# Fitting a helical minibinder to a phage head closure protein

A surface that mixes charged and greasy groups asks two things of a binder: to cover nonpolar side chains closely, and to supply partners for any polar groups it cuts off from water. The site on this phage head closure protein from Ileibacterium valens posed that problem, with arginines, aromatic rings, leucines and an aspartate spread over strands and adjoining loops. The target sequence may represent one domain of the protein.

Target sequence: MEIALLNQRILIQLRTAFTDELGNHGSTWEDYYSCAATISNESGAPNQTAGIYENPAEIAFTIRYCKAALGIDPMLHRVVFNNQNYQILTVDHQSYKGDWIKISCKKEPA

Starting binder, 84 residues: SMSPKEEEKRNKRIAELRKEVEKVAEETGDIDKLEEIINDLLLKMKADKLIAYLEELIEKYKGKPEVAEFFQSWADFLKRLKAQ

The two are predicted to dock like this:
Amino acid sequence: MEIALLNQRILIQLRTAFTDELGNHGSTWEDYYSCAATISNESGAPNQTAGIYENPAEIAFTIRYCKAALGIDPMLHRVVFNNQNYQILTVDHQSYKGDWIKISCKKEPA
Amino acid sequence: SMSPKEEEKRNKRIAELRKEVEKVAEETGDIDKLEEIINDLLLKMKADKLIAYLEELIEKYKGKPEVAEFFQSWADFLKRLKAQ
């Protein structure tokens, strides 16, 4: 089996919601964790609920399993790579027995 | 392949990152920050050299168990990757 090396830098950001004193809602992206990753094309559907084949994930970032990475939440985080924002669809940290975390993503509109 | 100027710039950056790792380990022991710096080193160093450096760090920081364990975790991880 060939070794998949961690050879690309990614940035994971956290969306922080706020409400100002006037009740206005907003959010900002703050840097959360930056790390090396292996990048792969994604071609599977994350779920087949309707029996319709879809390919919503476009790219996956596989990273080292660690405490910071376990905090990644698809609802709150995104990936930034090569000046492109990626929406996180799923985070799989159980299929790899504590070695890897796979973050399946799709490209956000510019 | 890398030009002599690019190699010099990479080596300079590695030296800076090694200083930063040791500063953080010594002053705060901030594991999250150490994670980011080791990831930077991984992208610039050959795996064998990074493993050797991590083993130096394990010995240097054995008096700070959480820090030493962090470096050991990274060394073990890289060794498993190489064994695949």

All structures and outcomes here came from computational prediction, not measurement, and real binding may differ.

The starting binder met the target through its second and fourth helices. Helix 2 lay along the strand residues around the target's Arg9, Tyr33 and Ala36, while helix 4 faced the target's Arg64 and the loop residues Leu6 and Asp99, along with nearby Trp100. At each step, a script made one or more swaps in the working design, the best binder up to that point, and the variant was compared with it.

## Step 1: E35D

Swapping Glu35 in the binder's helix 2 for aspartate scored above the starting design. The glutamate had rested against the target's Tyr33 and Cys66 and formed a salt bridge with Arg64. The shorter aspartate traded these for a hydrogen bond to Tyr33, and the binder's Glu36 and Asn39 lost their own contacts with that tyrosine. A shorter, less flexible acid may have met the tyrosine more comfortably, though the contacts alone did not make the gain obvious. E35D was carried into the working design.

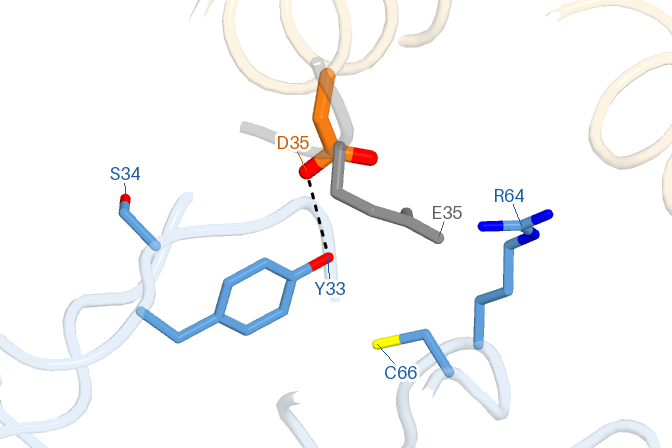
E35D near the target's Tyr33, Arg64 and Cys66, with the old side chain in gray, the new one in orange and target residues in blue. Dashes in these pictures mark polar contacts in a single prediction; a bond that most other predictions lack is treated as absent in the text.

## Step 2: N39T/K82R

The N39T/K82R variant scored far below the working design. The binder's Asn39, in helix 2, had lain against the target's Cys35 and hydrogen-bonded to the backbone of Ala36. Threonine touched Arg9, Cys35 and Ala36 but made no such bond. Binder position 82, in helix 4, had no lasting target contact as either lysine or arginine. The missing backbone bond was a plausible cause, although the swaps were not tested apart. Both were dropped.

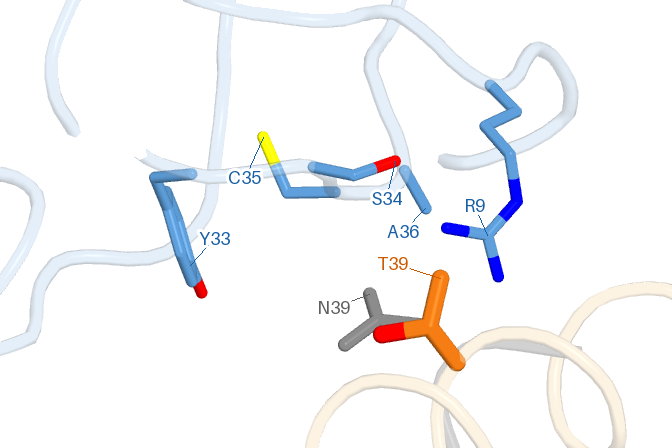
N39T beside the target's Arg9, Cys35 and Ala36.

## Step 3: D40Y

Tyrosine in place of the binder's Asp40 scored far below the working design. This helix 2 aspartate had formed a salt bridge with the target's Arg9, and the variant could not be placed reliably on the target. With no new contacts to inspect, either the loss of negative charge or the bulk of the ring could have been responsible.

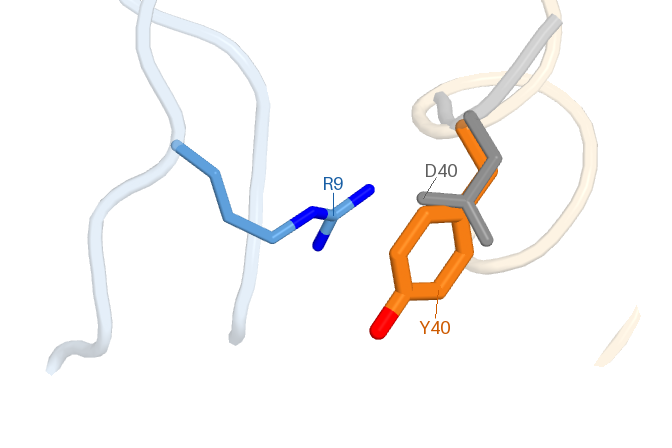
D40Y and the target's Arg9.

## Step 4: F77D/K82W

Together, F77D and K82W, both in helix 4, scored far below the working design. The binder's Phe77 had nestled among the target's Leu6, Arg64, Asp99 and Trp100, and aspartate replaced all of this with a salt bridge to Arg64. The binder's new Trp82 reached the target's Ala4 and Leu5 and hydrogen-bonded to the backbone of Ile3. These additions probably could not repay the loss of a well-covered ring, but the pairing left the blame uncertain.

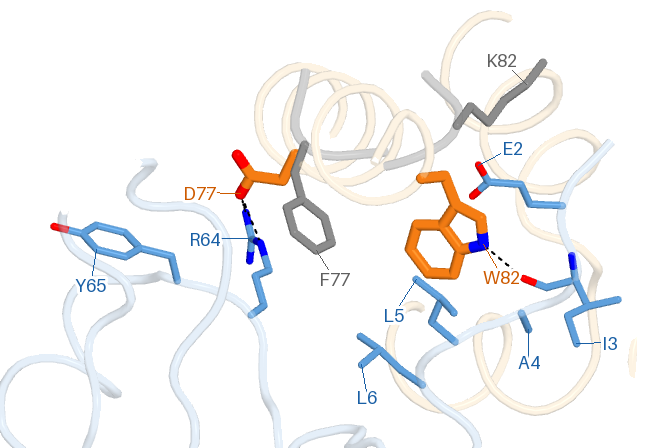
F77D/K82W with the target's Ile3, Ala4, Leu5, Leu6 and Arg64.

## Step 5: F77H

On its own, F77H scored far below the working design. Histidine kept the phenylalanine's contacts with the target's Arg64 and Asp99 and added Tyr65, but it no longer touched Leu6 or Trp100. New contacts from the binder's Leu81 and Gln84 to the target's Asp99 did not rescue it. A smaller, more polar ring appeared to be a poor match for the hydrophobic side of this patch.

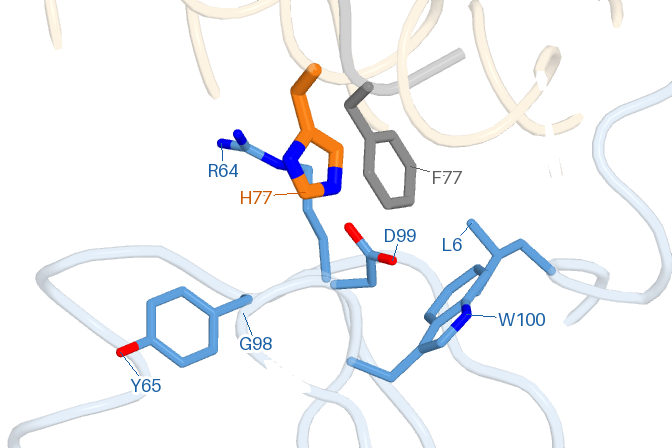
F77H among the target's Leu6, Arg64, Tyr65, Asp99 and Trp100.

## Step 6: D40A

Trimming the binder's Asp40 to alanine scored far below the working design, and the predicted placement again became unreliable. Alanine is small and suits helices, so crowding could hardly explain this result. What it shared with the tyrosine of step 3 was the absence of a carboxylate, which pointed to the salt bridge with the target's Arg9 as the important feature.

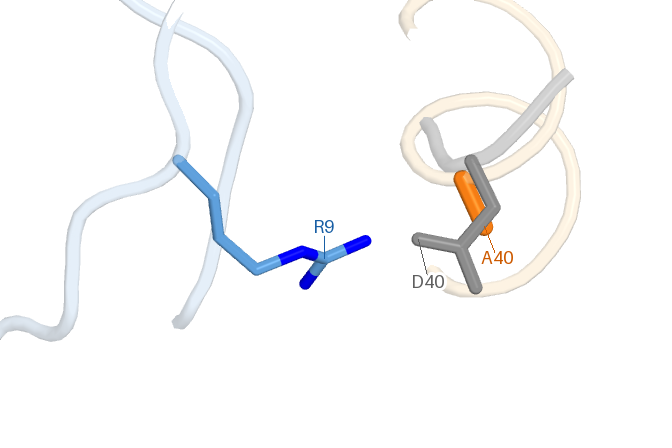
D40A opposite the target's Arg9.

## Step 7: N39Q/L42W

A pair of helix 2 swaps, N39Q/L42W, scored below the working design. The binder's Gln39 preserved the hydrogen bond to the backbone of the target's Ala36. At binder position 42, leucine had leaned on the target's Leu6, whereas tryptophan lay against Asn7 and Ala36, with a backbone hydrogen bond to Asn7. The binder shifted, parting its Phe77 from Leu6 and exchanging its Asp35 bond to Tyr33 for a salt bridge with Arg64. The larger side chains may have pushed it off Leu6, though neither could be singled out.

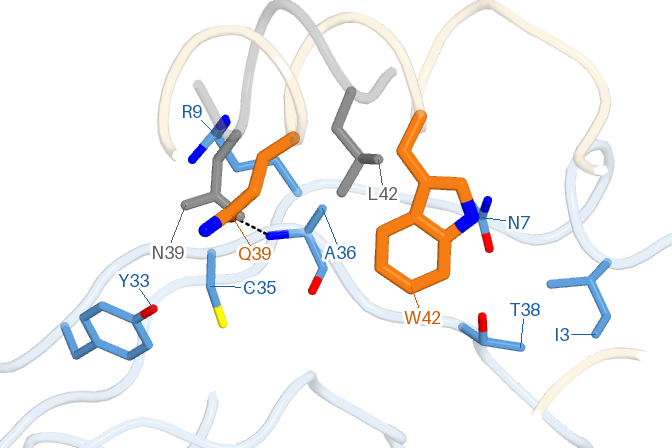
N39Q/L42W near the target's Asn7, Cys35 and Ala36.

## Step 8: D40K/K82E

The charge reversals D40K/K82E scored far below the working design and left no trustworthy model of the complex. A lysine at binder position 40 would put positive charge where aspartate had paired with the target's Arg9. The glutamate replaced a binder lysine with no lasting target contact. Its share was unknown, but losing Asp40 had already been enough to cause a similar drop.

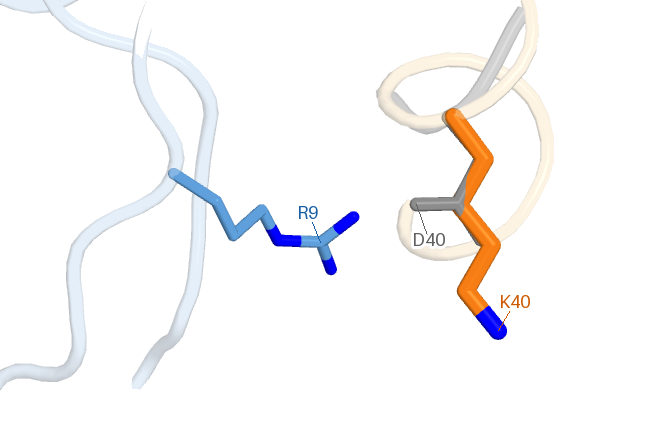
D40K beside the target's Arg9, with the variant overlaid on the earlier design's pose.

## Step 9: F77Y

Adding a hydroxyl to the binder's Phe77 through F77Y scored below the working design. Tyrosine kept the contacts with the target's Arg64, Asp99 and Trp100 and picked up Ile63, but lost Leu6. Gains elsewhere, including a salt bridge from the binder's Asp35 to Arg64, did not offset the change. Tyrosine cost less than histidine, perhaps because it still reached Trp100. Both results suggested that an unadorned hydrophobic ring fitted best beside Leu6.

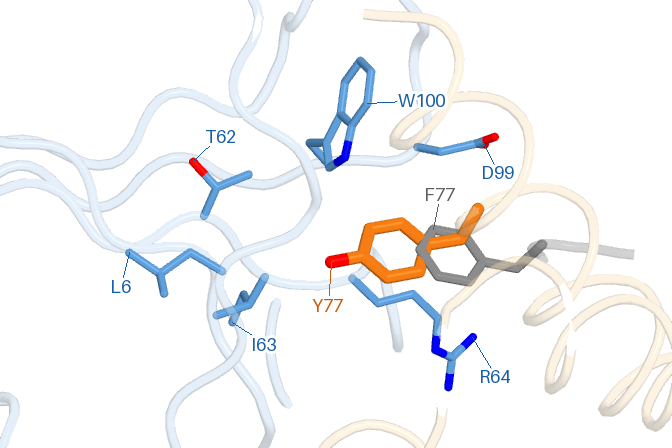
F77Y with the target's Leu6, Ile63, Arg64, Asp99 and Trp100.

## Step 10: N39H

Histidine at binder position 39, N39H, scored far below the working design. It gave up the asparagine's hydrogen bond to the backbone of the target's Ala36, bonding instead to Arg9 and the backbone of Leu6. The binder moved, so that its Asp40 lost the salt bridge with Arg9 and its Leu43 came away from Gln8 and Arg9. The new hydrogen bonds seemed to come at the expense of the arrangement that seated helix 2.

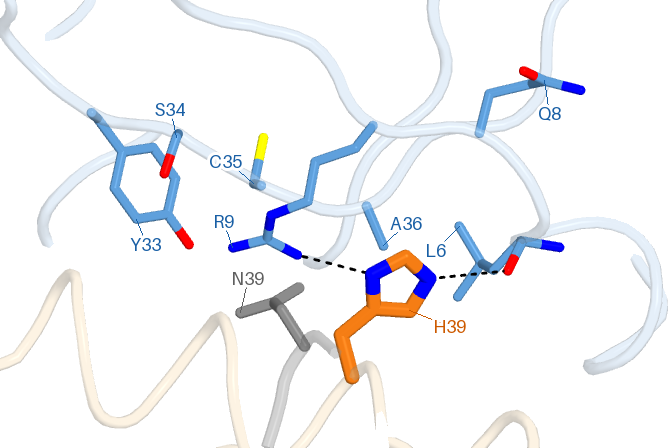
N39H near the target's Leu6, Arg9, Cys35 and Ala36.

## Step 11: L43Y/F77T

With L43Y/F77T, the binder scored far below the working design and had no dependable position on the target. Its Leu43, in helix 2, had fitted against the target's Asn7, Gln8, Arg9 and Ala36, where tyrosine may have been too large. Threonine at binder position 77 removed the ring that had spanned Leu6 and Trp100. Both contacting helices changed at once, so the effects could not be separated.

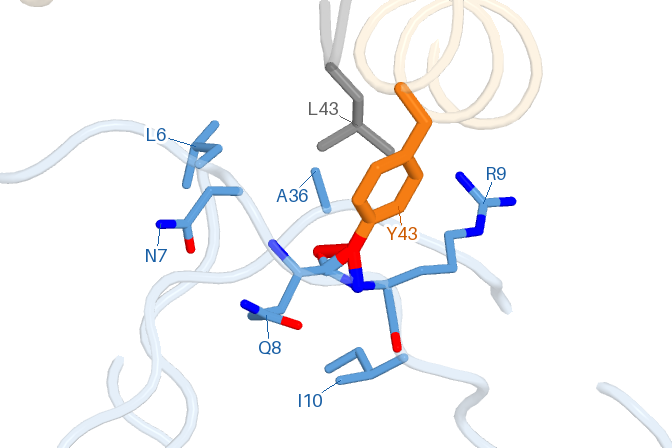
L43Y beside the target's Asn7, Gln8, Arg9 and Ala36.

## Step 12: N39Q/W74E

The combination N39Q/W74E scored far below the working design, with the binding pose left uncertain. The binder's Trp74, in helix 4, had lain against the target's Arg64, and an indole can be a good partner for arginine's flat, charged end. Glutamate offered opposite charge but little comparable surface. Glutamine at binder position 39 had still reached the target's Ala36 backbone in step 7, which cast suspicion on W74E without isolating it.

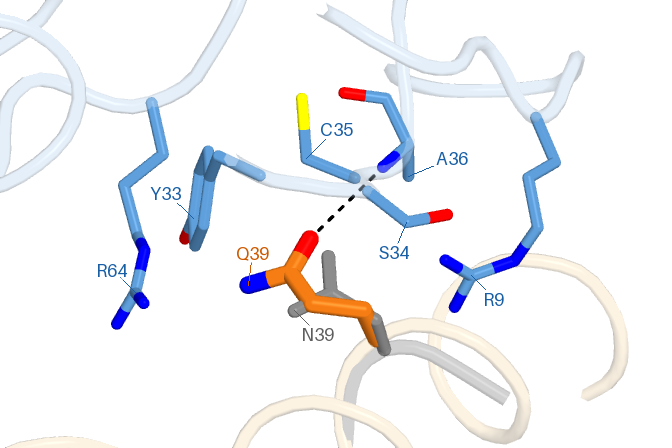
N39Q with the target's Arg9, Cys35, Ala36 and Arg64.

## Step 13: A15S/L81Y

The A15S/L81Y variant scored above the working design. Binder position 15, in helix 1, made no lasting target contact before or after. In helix 4, the binder's Leu81 had touched only the target's Trp100. Tyrosine kept that contact, spread across Leu5, Leu6 and Thr62, and hydrogen-bonded to Thr38. Elsewhere, the binder's Asp35 settled against Tyr33 and added a salt bridge with Arg64, and its Leu42 reached Ala36.

A ring that covered more nonpolar surface while finding a partner for its hydroxyl was a likely source of the gain, although a contribution from the serine could not be excluded. Both swaps joined E35D in the working design.

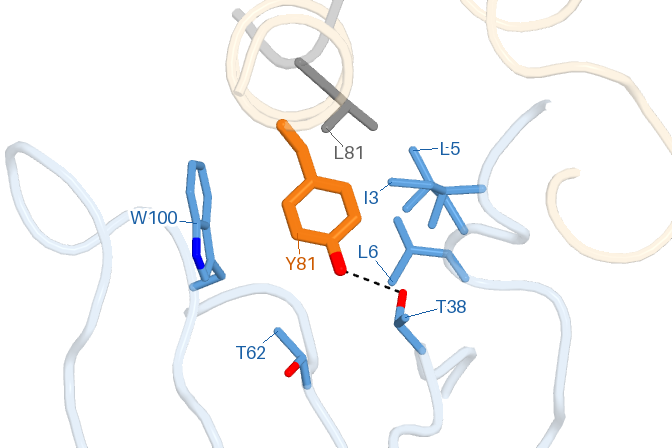
L81Y among the target's Leu5, Leu6, Thr38, Thr62 and Trp100.

## Step 14: K82W

Tried alone, K82W scored about level with the working design. The binder's Lys82 had only grazed the target's Leu5, while tryptophan lay against both Leu5 and Leu6. The extra contact brought no clear benefit, possibly because the binder's Tyr81 already covered these leucines, and lysine was kept. The result also pointed to F77D as the main problem in step 4, though the working design had since changed.

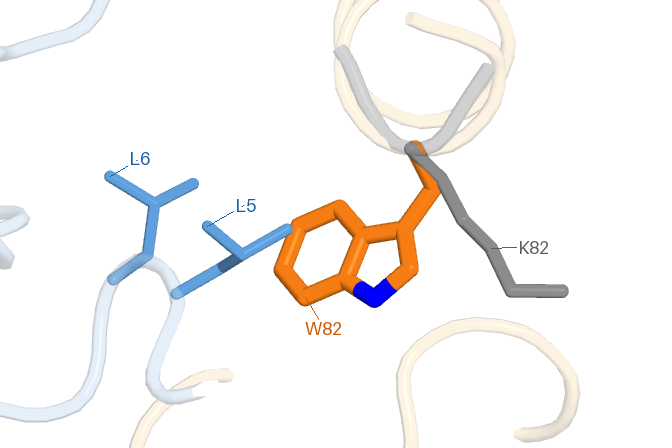
K82W next to the target's Leu5 and Leu6.

## Step 15: L42K/L43Y

Replacing the neighboring helix 2 leucines through L42K/L43Y scored far below the working design, and no convincing pose emerged. The binder's Leu42 had covered the target's Leu6 and Ala36, an unpromising setting for lysine's charge. Tyrosine at binder position 43 may again have crowded the stretch from Asn7 to Arg9 on the target. Neither swap was tested alone.

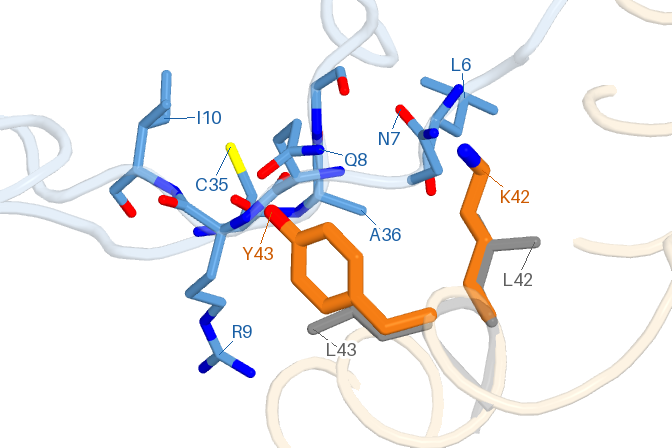
L42K/L43Y near the target's Leu6, Asn7, Gln8, Arg9 and Ala36, with the variant overlaid on the earlier design's pose.

## Step 16: F77M/Q84H

The F77M/Q84H variant scored far below the working design and could not be positioned with confidence. The binder's Gln84, in the tail after helix 4, had rested on the target's Trp100. Methionine kept binder position 77 hydrophobic but lacked the flat ring that had fitted among the target's Leu6, Arg64, Asp99 and Trp100. Shape may therefore have mattered as well as greasiness, although the histidine could have contributed.

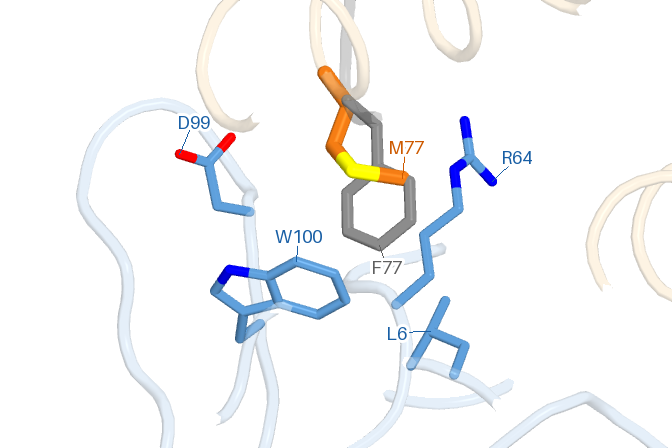
F77M among the target's Leu6, Arg64, Asp99 and Trp100.

## The final design

The best design overall came from step 13 and carried A15S/E35D/L81Y. It scored far above the starting binder, and its interface was predicted with confidence.

Final sequence: SMSPKEEEKRNKRISELRKEVEKVAEETGDIDKLDEIINDLLLKMKADKLIAYLEELIEKYKGKPEVAEFFQSWADFLKRYKAQ

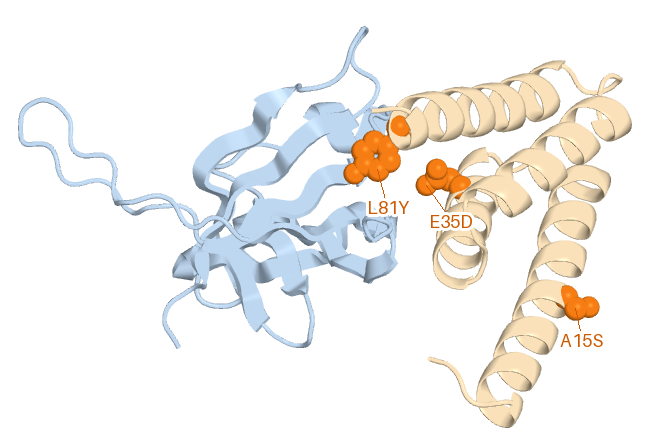
The whole final complex, with the target in pale blue, the binder in pale orange and the side chains that differ from the start as orange spheres.

## What this target wants from a binder

Along the binder's helix 2, the predictions favored short, well-placed polar groups beside compact hydrophobic ones. Asp40 supplied the acid for the target's Arg9, and no design held a reliable pose without it. Aspartate was preferred to glutamate at position 35, facing the target's Tyr33 and Arg64, and Asn39 offered an amide to the Ala36 backbone. The binder's Leu42 and Leu43 covered the target from Leu6 to Arg9, along with Ala36. Variants with bulky or charged replacements there fared worse, though always with a second swap present.

Along helix 4, the predictions favored aromatic surface. Phe77 suited the space between the target's Leu6, Arg64 and Trp100 better than any alternative tried. The best design also had Tyr81 over the target's Leu5, Leu6 and Trp100, with its hydroxyl paired to Thr38, and Trp74 against Arg64. The binder's Ser73 bonded to Arg64 and its Arg80 paired with Asp99, but neither was varied.

The predictions argued against removing the acid at position 40, putting a polar or non-aromatic side chain at 77, or adding bulk that displaced helix 2. More contact was not enough in itself: tryptophan at 82 brought no clear gain, and new hydrogen bonds or salt bridges did not rescue variants that loosened the modelled hold on the target's Arg9 or Leu6.